Designing a minibinder for an archaeal NadR/Ttd14 protein

The target was a NadR/Ttd14 AAA domain-containing protein from Archaea.

Target sequence: MHKIPFIGAHGIRKTTYCHEIIFNLKKRGINADYLGEVARDSPFPVNEETTEHSQRWILHTQISRELEFESRNPDVLVCDRGVLDNYAYYVRAFGRNPVLDALVREHSRTYSAIFKIPVTNLDIEDDGFRSTSKSFQKEIDDIVDSLLSEFRIKYISFRNIESTLRHITSEVLGR

Starting minibinder, the first reference: MSERERRLEEEEREVRERIEELPPEDQEIMREFLRLILEDEEVYAEGGPDREERGVRLNYRAAKVLARYYRRRR

This is the structural model for those sequences.
Amino acid sequence: MHKIPFIGAHGIRKTTYCHEIIFNLKKRGINADYLGEVARDSPFPVNEETTEHSQRWILHTQISRELEFESRNPDVLVCDRGVLDNYAYYVRAFGRNPVLDALVREHSRTYSAIFKIPVTNLDIEDDGFRSTSKSFQKEIDDIVDSLLSEFRIKYISFRNIESTLRHITSEVLGR
Amino acid sequence: MSERERRLEEEEREVRERIEELPPEDQEIMREFLRLILEDEEVYAEGGPDREERGVRLNYRAAKVLARYYRRRR
Repeated sequence: MHKIPFIGAHGIRKTTYCHEIIFNLKKRGINADYLGEVARDSPFPVNEETTEHSQRWILHTQISRELEFESRNPDVLVCDRGVLDNYAYYVRAFGRNPVLDALVREHSRTYSAIFKIPVTNLDIEDDGFRSTSKSFQKEIDDIVDSLLSEFRIKYISFRNIESTLRHITSEVLGR
Repeated sequence: MSERERRLEEEEREVRERIEELPPEDQEIMREFLRLILEDEEVYAEGGPDREERGVRLNYRAAKVLARYYRRRR
């Protein structure tokens, strides 16, 4: 199973792109599955009432969901976030945690490829869940970039669906 | 007591209250998760040369506990 997270701030059409990628992989006969954004299922407060325990739950849930999919063993698991961009929300709220740094660094090695979706000058997509503040979106994007750089995590800047599909099929799947 | 320690004590109380609101079958899973997270806070506070390695192992144990919660929701 190849895990391929699409990461970035909120409001960048990440979910839409994930579904387009999955649709096209399936059209090519590739057994692709989807891991949705885990924060949406939190039993704890996540918005203005968020807590350190809630943000840690989100991070652990990301890992546990990925581990669960290993038993299903699809060819590709397209993840709507990974550990690194979920951790960016923790960092924004509570700062860095050395143990969580190490966890994110080590767990990110389990990803076959990471696609980072850049923030654009277009209006933020309102998904009814995350803030529509442009400054908050920028803060998260900056933290994601900082973590990728500091942890020396290789990633690909998302450009378009076709180039992404080519990378997955040829570089990740060797087809 | 540091500001972080005060915040975490208040958060722990709130988390325990929310766990009591879950279905009974989920409460056991979430109590085990909370116990592991609290143990991780002790590892962080103690420090030492292997703090990160011990913390990573504890966090993976916590993630495996949460896998049971997701199986029940499927």

Every structure and binding outcome here was predicted by computer, and none was measured in an experiment.

The first candidate changed binder Arg7 to Ala, Tyr60 to Phe and Ala63 to Asp. Arg7 had formed a salt bridge with target Glu52. Tyr60 had rested on the target's Ile63, Leu103 and His107, hydrogen bonding to the histidine, and Ala63 had sat against target Ile63 and Ser64. The prediction flagged this trio as probably far looser than the reference. No reliable bound structure emerged. Burying a charge at position 63 was a plausible cause, but the lost salt bridge and hydrogen bond could also have mattered.

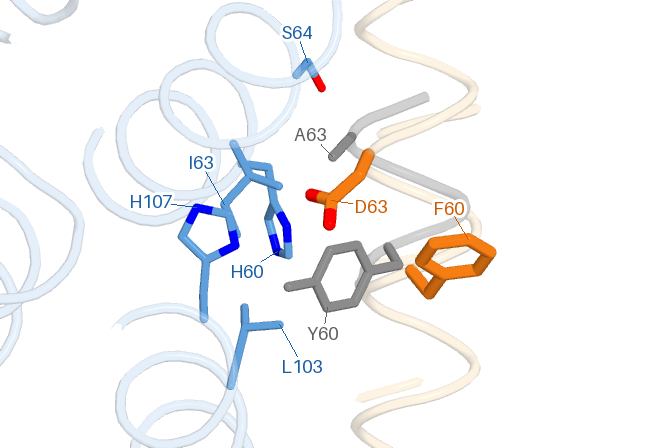
Ala63 to Asp and Tyr60 to Phe, with old side chains in gray, new ones in orange, and target residues including Ile63, Ser64 and His107 in blue. In every panel, a dashed line is a polar contact in that particular model; a bond that most other predictions lack is treated as absent in the text.

Binder Leu8, which lay against target Glu52 and His53, was changed to His. The call for this substitution was that predicted binding stayed flat, so Leu8 remained. The histidine touched only target His53. Binder Arg4 lost its salt bridge to target Glu52, while binder Arg18 gained a hydrogen bond to the backbone of target Pro43, so gains and losses may have cancelled.

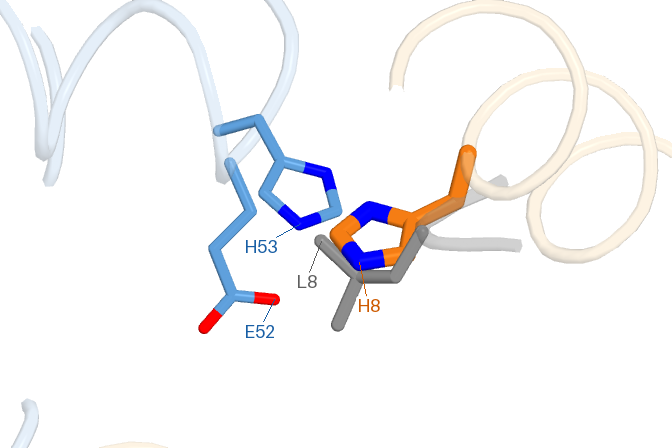
Leu8 to His beside target Glu52 and His53, with the old binder laid onto the new pose.

The next candidate combined Glu12 to Gln, Val15 to Ile and Asp40 to Glu. Glu12 had grazed target His53, Val15 had touched target Phe44, and Asp40 had paired with target Arg56. After these substitutions, the modelled affinity was about the same, and the reference stood. Gln12 stayed marginal, Ile15 added contact with target His53, and Glu40 kept the salt bridge while reaching target Val99. These conservative swaps apparently preserved what mattered.

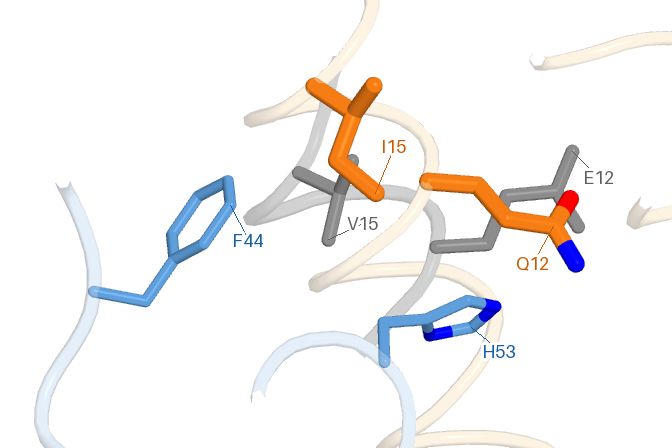
Val15 to Ile and Glu12 to Gln near target Phe44 and His53.

Tyr60 to His, Ala63 to Gly and Arg73 to Glu came together. Tyr60 and Ala63 had covered the target's Ile63, Ser64, Leu103 and His107, whereas Arg73 had no lasting contact. In summary, this was a large predicted setback. The binder could not be placed with confidence. Histidine offers less nonpolar surface than tyrosine, and glycine both removes a methyl group and tends to destabilize helices, so either might have contributed.

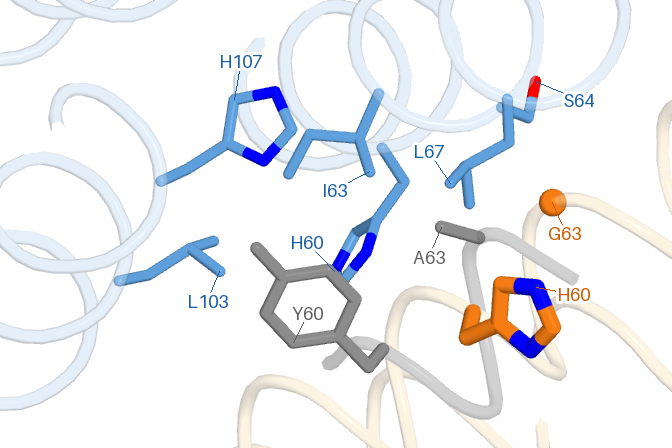
Tyr60 to His and Ala63 to Gly near target Ile63, Ser64, Leu103 and His107.

Another candidate changed Arg7 to Asn, Ala63 to Lys and Arg73 to Lys. Arg7 had paired with target Glu52, Ala63 had nestled against target Ile63 and Ser64, and Arg73 had no steady partner. The prediction flagged this set as probably looser than the reference. Its bound arrangement was uncertain, leaving a crowded lysine at position 63 and the missing Arg7 salt bridge as possible explanations.

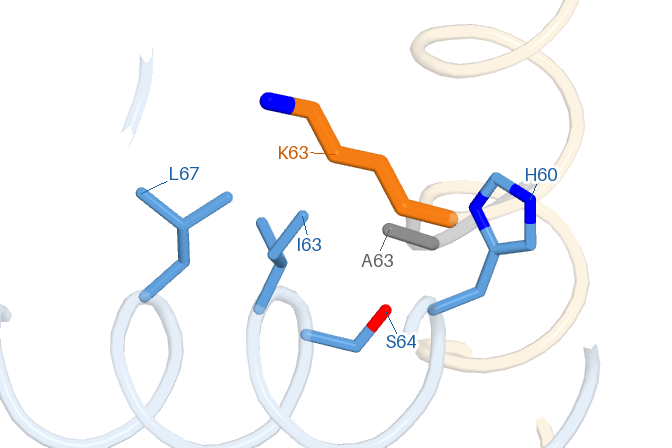
Ala63 to Lys among target His60, Ile63, Ser64 and Leu67.

Binder Asn59, which touched target His60 and Leu103 and hydrogen bonded to the histidine, was changed to Ser. Here the call was that predicted binding went up, and this candidate became the reference. Serine kept the hydrogen bond and the leucine contact, and binder Glu41 settled against target Arg56. The shorter side chain may have let the helices fit together more comfortably while still giving the histidine a polar partner.

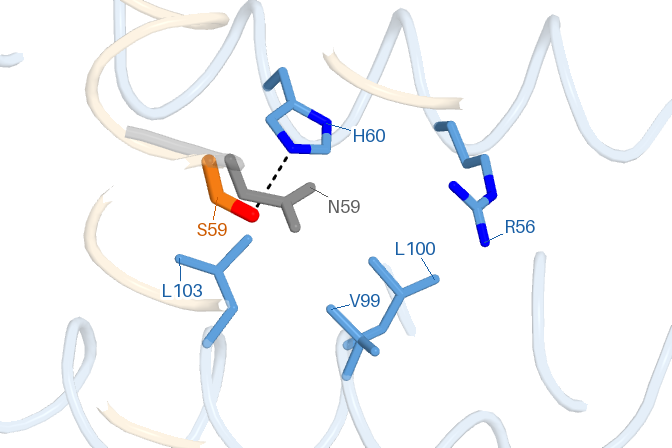
Asn59 to Ser near target Arg56, His60 and Leu103.

Binder Tyr44, now lying on target Pro98 and Val99, was changed to Trp. After the substitution, the computed affinity was essentially unchanged, and tyrosine stayed. Tryptophan covered the same target residues, suggesting that this patch had little more to offer a larger ring.

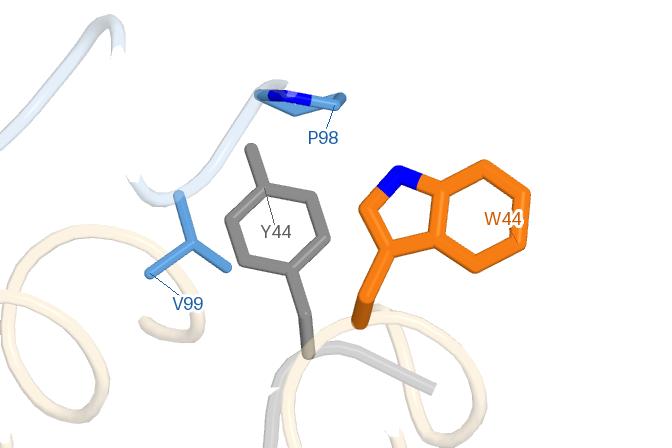
Tyr44 to Trp beside target Pro98 and Val99.

Next came Arg4 to Tyr, Leu8 to Tyr and Leu34 to Met. Arg4 had bridged to target Glu52 while sitting near the like charge of target Arg56. Leu8 had touched target Glu52 and His53, and Leu34 had only brushed that histidine. The predicted result was a setback. Tyr4 hardly reached target Glu52, Tyr8 lay on target His53, and Met34 met target Phe44. The salt bridge from Arg4 was gone, as were those from binder Arg7 and Glu41, so the new packing probably failed to repay the lost charge pairing.

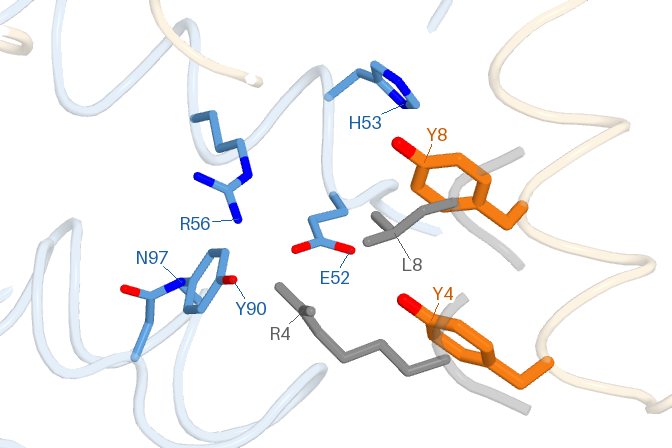
Leu8 to Tyr and Arg4 to Tyr near target Glu52, His53 and Arg56.

Leu8, the binder's nonpolar contact with target Glu52 and His53, was then changed to Arg. The prediction marked it as probably looser than the reference. Arg8 formed a salt bridge with target Glu52 but left His53, and binder Arg7 lost its own bridge to that glutamate. The new arginine seemed to compete with its neighbor for an already satisfied charge.

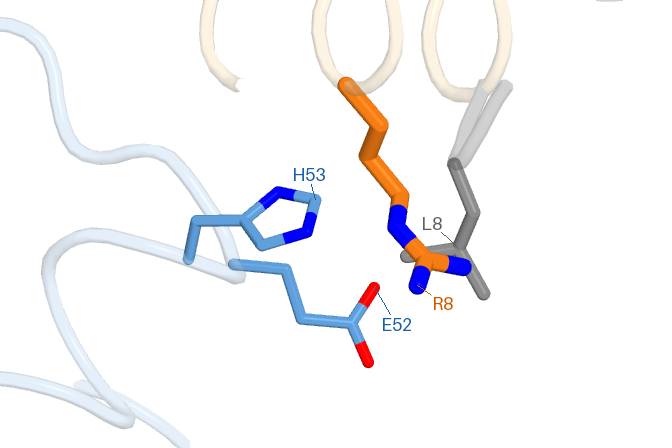
Leu8 to Arg beside target Glu52 and His53.

Ala63 to Lys was tried on its own, replacing the methyl group that fitted against target Ile63 and Ser64, where the binder backbone also hydrogen bonded to the serine. The call was that predicted binding fell steeply. There was no trustworthy complex to inspect, but this time the substitution was isolated. Together with the Asp and Gly candidates, it suggested a tight meeting of helices suited to a small, helix-favoring side chain. Why the earlier combination containing Lys63 suffered less was unclear.

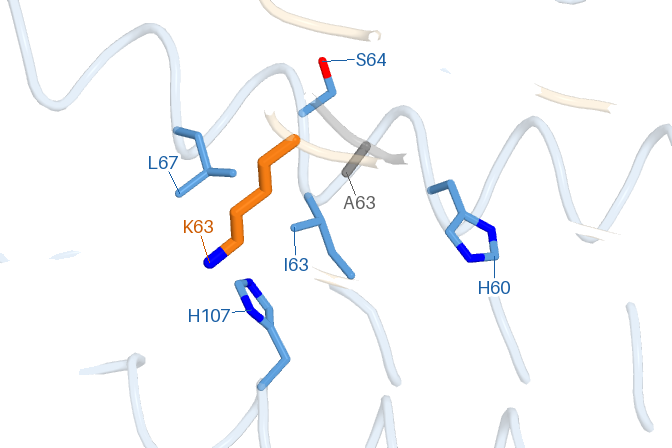
Ala63 to Lys near target His60, Ile63 and Ser64, with the candidate laid onto the earlier design's pose.

Binder Phe33, whose ring lay against target Trp57 and His60, was changed to Leu. After this substitution, the expected affinity was far lower. No dependable binding geometry was found. Leucine is hydrophobic too, so the site probably needed the reach and flat face of an aromatic ring.

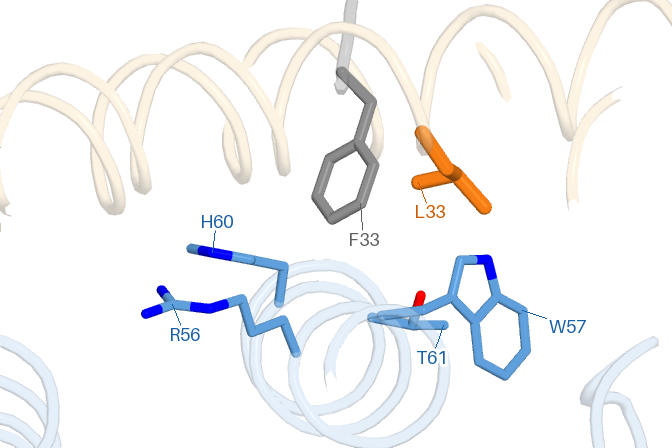
Phe33 to Leu near target Trp57 and His60.

Binder Tyr44, still on target Pro98 and Val99, was changed to Leu. In sum, the change was predicted to be neutral, and it was not kept. Leucine touched the same target residues. Unlike position 33, this one seemed indifferent to whether its side chain was aromatic.

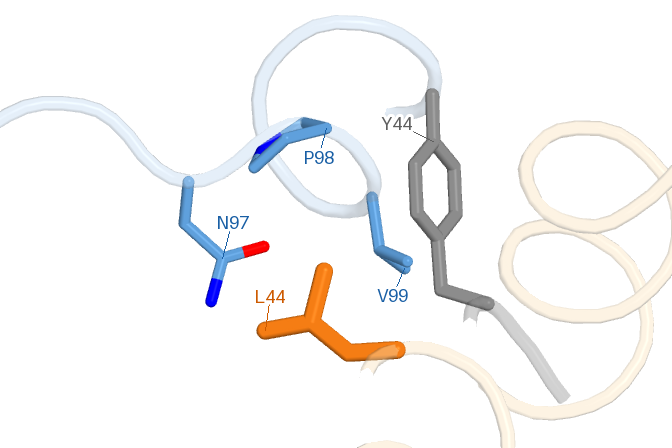
Tyr44 to Leu beside target Asn97, Pro98 and Val99.

Tyr44 to Glu then replaced the ring over target Pro98 and Val99 with an acid. The prediction flagged this candidate as probably tighter, and it became the reference. Glu44 formed a salt bridge with target Arg56, hydrogen bonded to target Asn97 and still touched Val99. Binder Glu41 also gained a hydrogen bond to target His53, and binder Arg51 reached target Val99. Glutamate likely helped by engaging polar partners that Tyr, Trp and Leu had left unused.

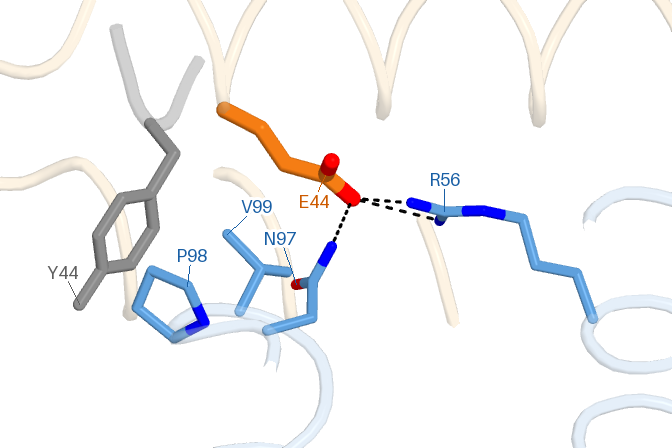
Tyr44 to Glu near target Arg56, Asn97, Pro98 and Val99.

The following candidate joined Glu11 to Val, Leu38 to Phe and Ala62 to Glu. Glu11 had touched target Thr51 and His53, hydrogen bonding to the histidine side chain and to the backbone of target Glu52 and His53. Leu38 had skimmed target His53, and Ala62 target His60. The call here was that modelled binding dropped sharply. No convincing complex formed. Valine cannot make glutamate's hydrogen bonds, a likely cost, though the added bulk at 38 or charge at 62 could have shared the blame.

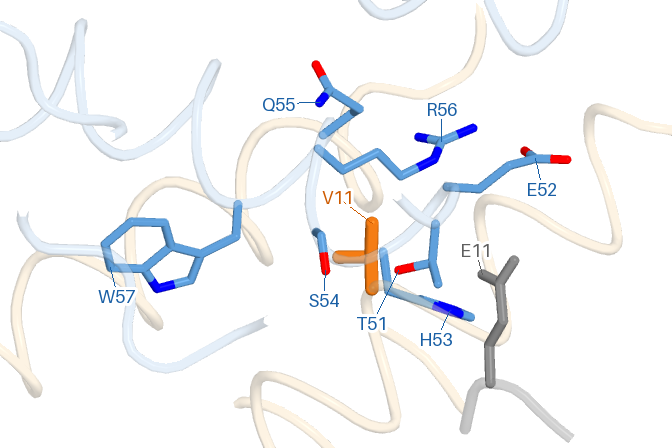
Glu11 to Val near target Thr51, Glu52 and His53, with the candidate laid onto the earlier design's pose.

Another candidate changed binder Leu8 to Thr, Glu41 to Ser and Val56 to Met. Leu8 had touched target Glu52 and His53, Glu41 had made a hydrogen bond to target His53 and a salt bridge with target Arg56, and Val56 had sat on target Ala102 and Leu103. After these substitutions, the predicted affinity was far lower, and the reference stood. Without a reliable structure, lost polar contacts could not be separated from possible crowding by methionine.

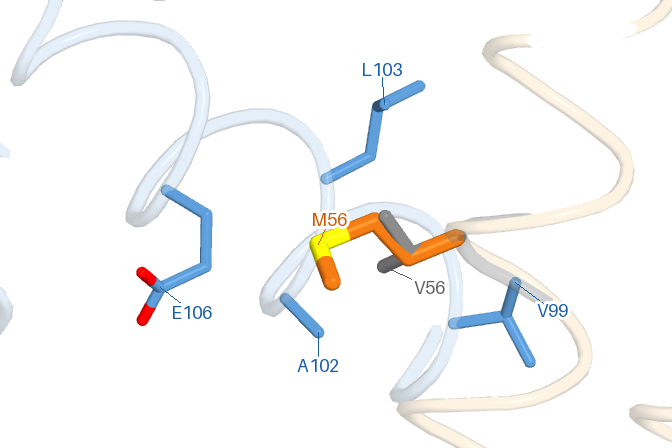
Val56 to Met near target Val99, Ala102, Leu103 and Glu106.

Binder Phe33, against target Trp57 and His60, was changed to Tyr. In summary, this was a large predicted improvement, making it the new reference. The ring kept its partners and reached target Phe44, while the tyrosine hydrogen bonded to target His60 and the backbone of Trp57. Binder Ala62 and Ala63 also closed onto that histidine, although a few contacts elsewhere slipped. Tyrosine probably preserved the aromatic fit that leucine lacked and added a well-placed hydroxyl.

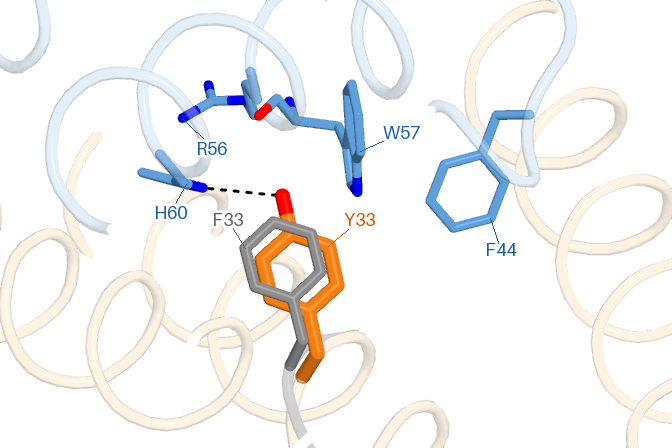
Phe33 to Tyr near target Phe44, Trp57 and His60.

Glu20 to Ala, Ile37 to Val and Tyr70 to Phe were made together. Glu20 had no steady target contact, Ile37 had touched target His53, and Tyr70 had lain on target Asp41, Trp57 and Thr61. The prediction flagged the set as probably tighter than the reference, and it was kept. Ala20 stayed off the interface, Val37 only grazed target His53, Arg56 and His60, and Phe70 retained target Trp57 and Thr61. These contacts did not explain the gain, and no single substitution could be credited.

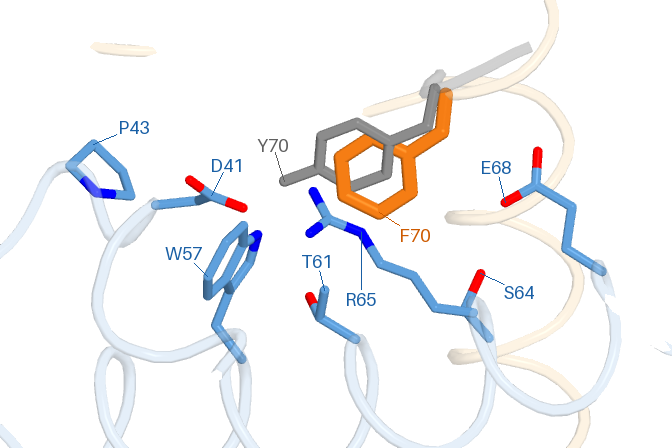
Tyr70 to Phe near target Asp41, Trp57 and Thr61.

That candidate was the best overall, with predicted binding far better than the start. It carried Asn59 to Ser, Tyr44 to Glu, Phe33 to Tyr, Glu20 to Ala, Ile37 to Val and Tyr70 to Phe.

Final sequence: MSERERRLEEEEREVRERIAELPPEDQEIMREYLRLVLEDEEVEAEGGPDREERGVRLSYRAAKVLARYFRRRR

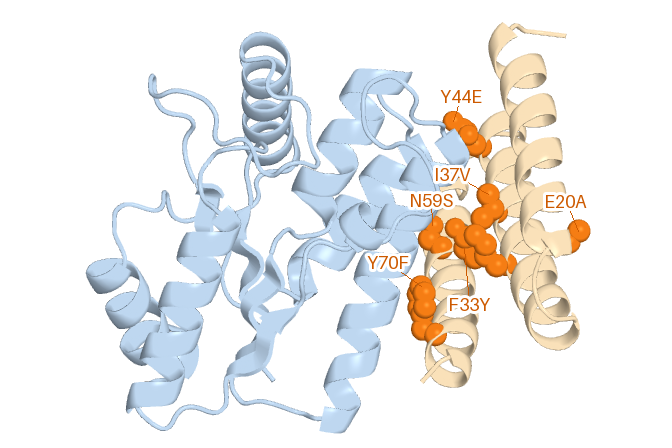
The whole final complex, with the target in pale blue, the binder in pale orange, and side chains that differ from the start as orange spheres.

Against this target, the predictions favored an aromatic ring at binder position 33, best of all tyrosine, on target Trp57 and His60, with binder Leu66 and Phe70 packing alongside. They favored small residues where the helices met, Ser at 59 and Ala at 63, and the best design retained Val56 and Tyr60 on the nonpolar patch around target Leu103. Polar contacts framed this core: binder Asp40 and Glu44 paired with target Arg56, binder Arg4 and Arg7 paired with target Glu52, and binder Glu11 hydrogen bonded around target His53. The predictions argued against Leu at 33, Lys at 63 and a competing Arg at 8, and gave no reward for extra bulk at 44. Replacing binder Glu11, Val56 or Tyr60 also looked risky, although that evidence came only from combined substitutions.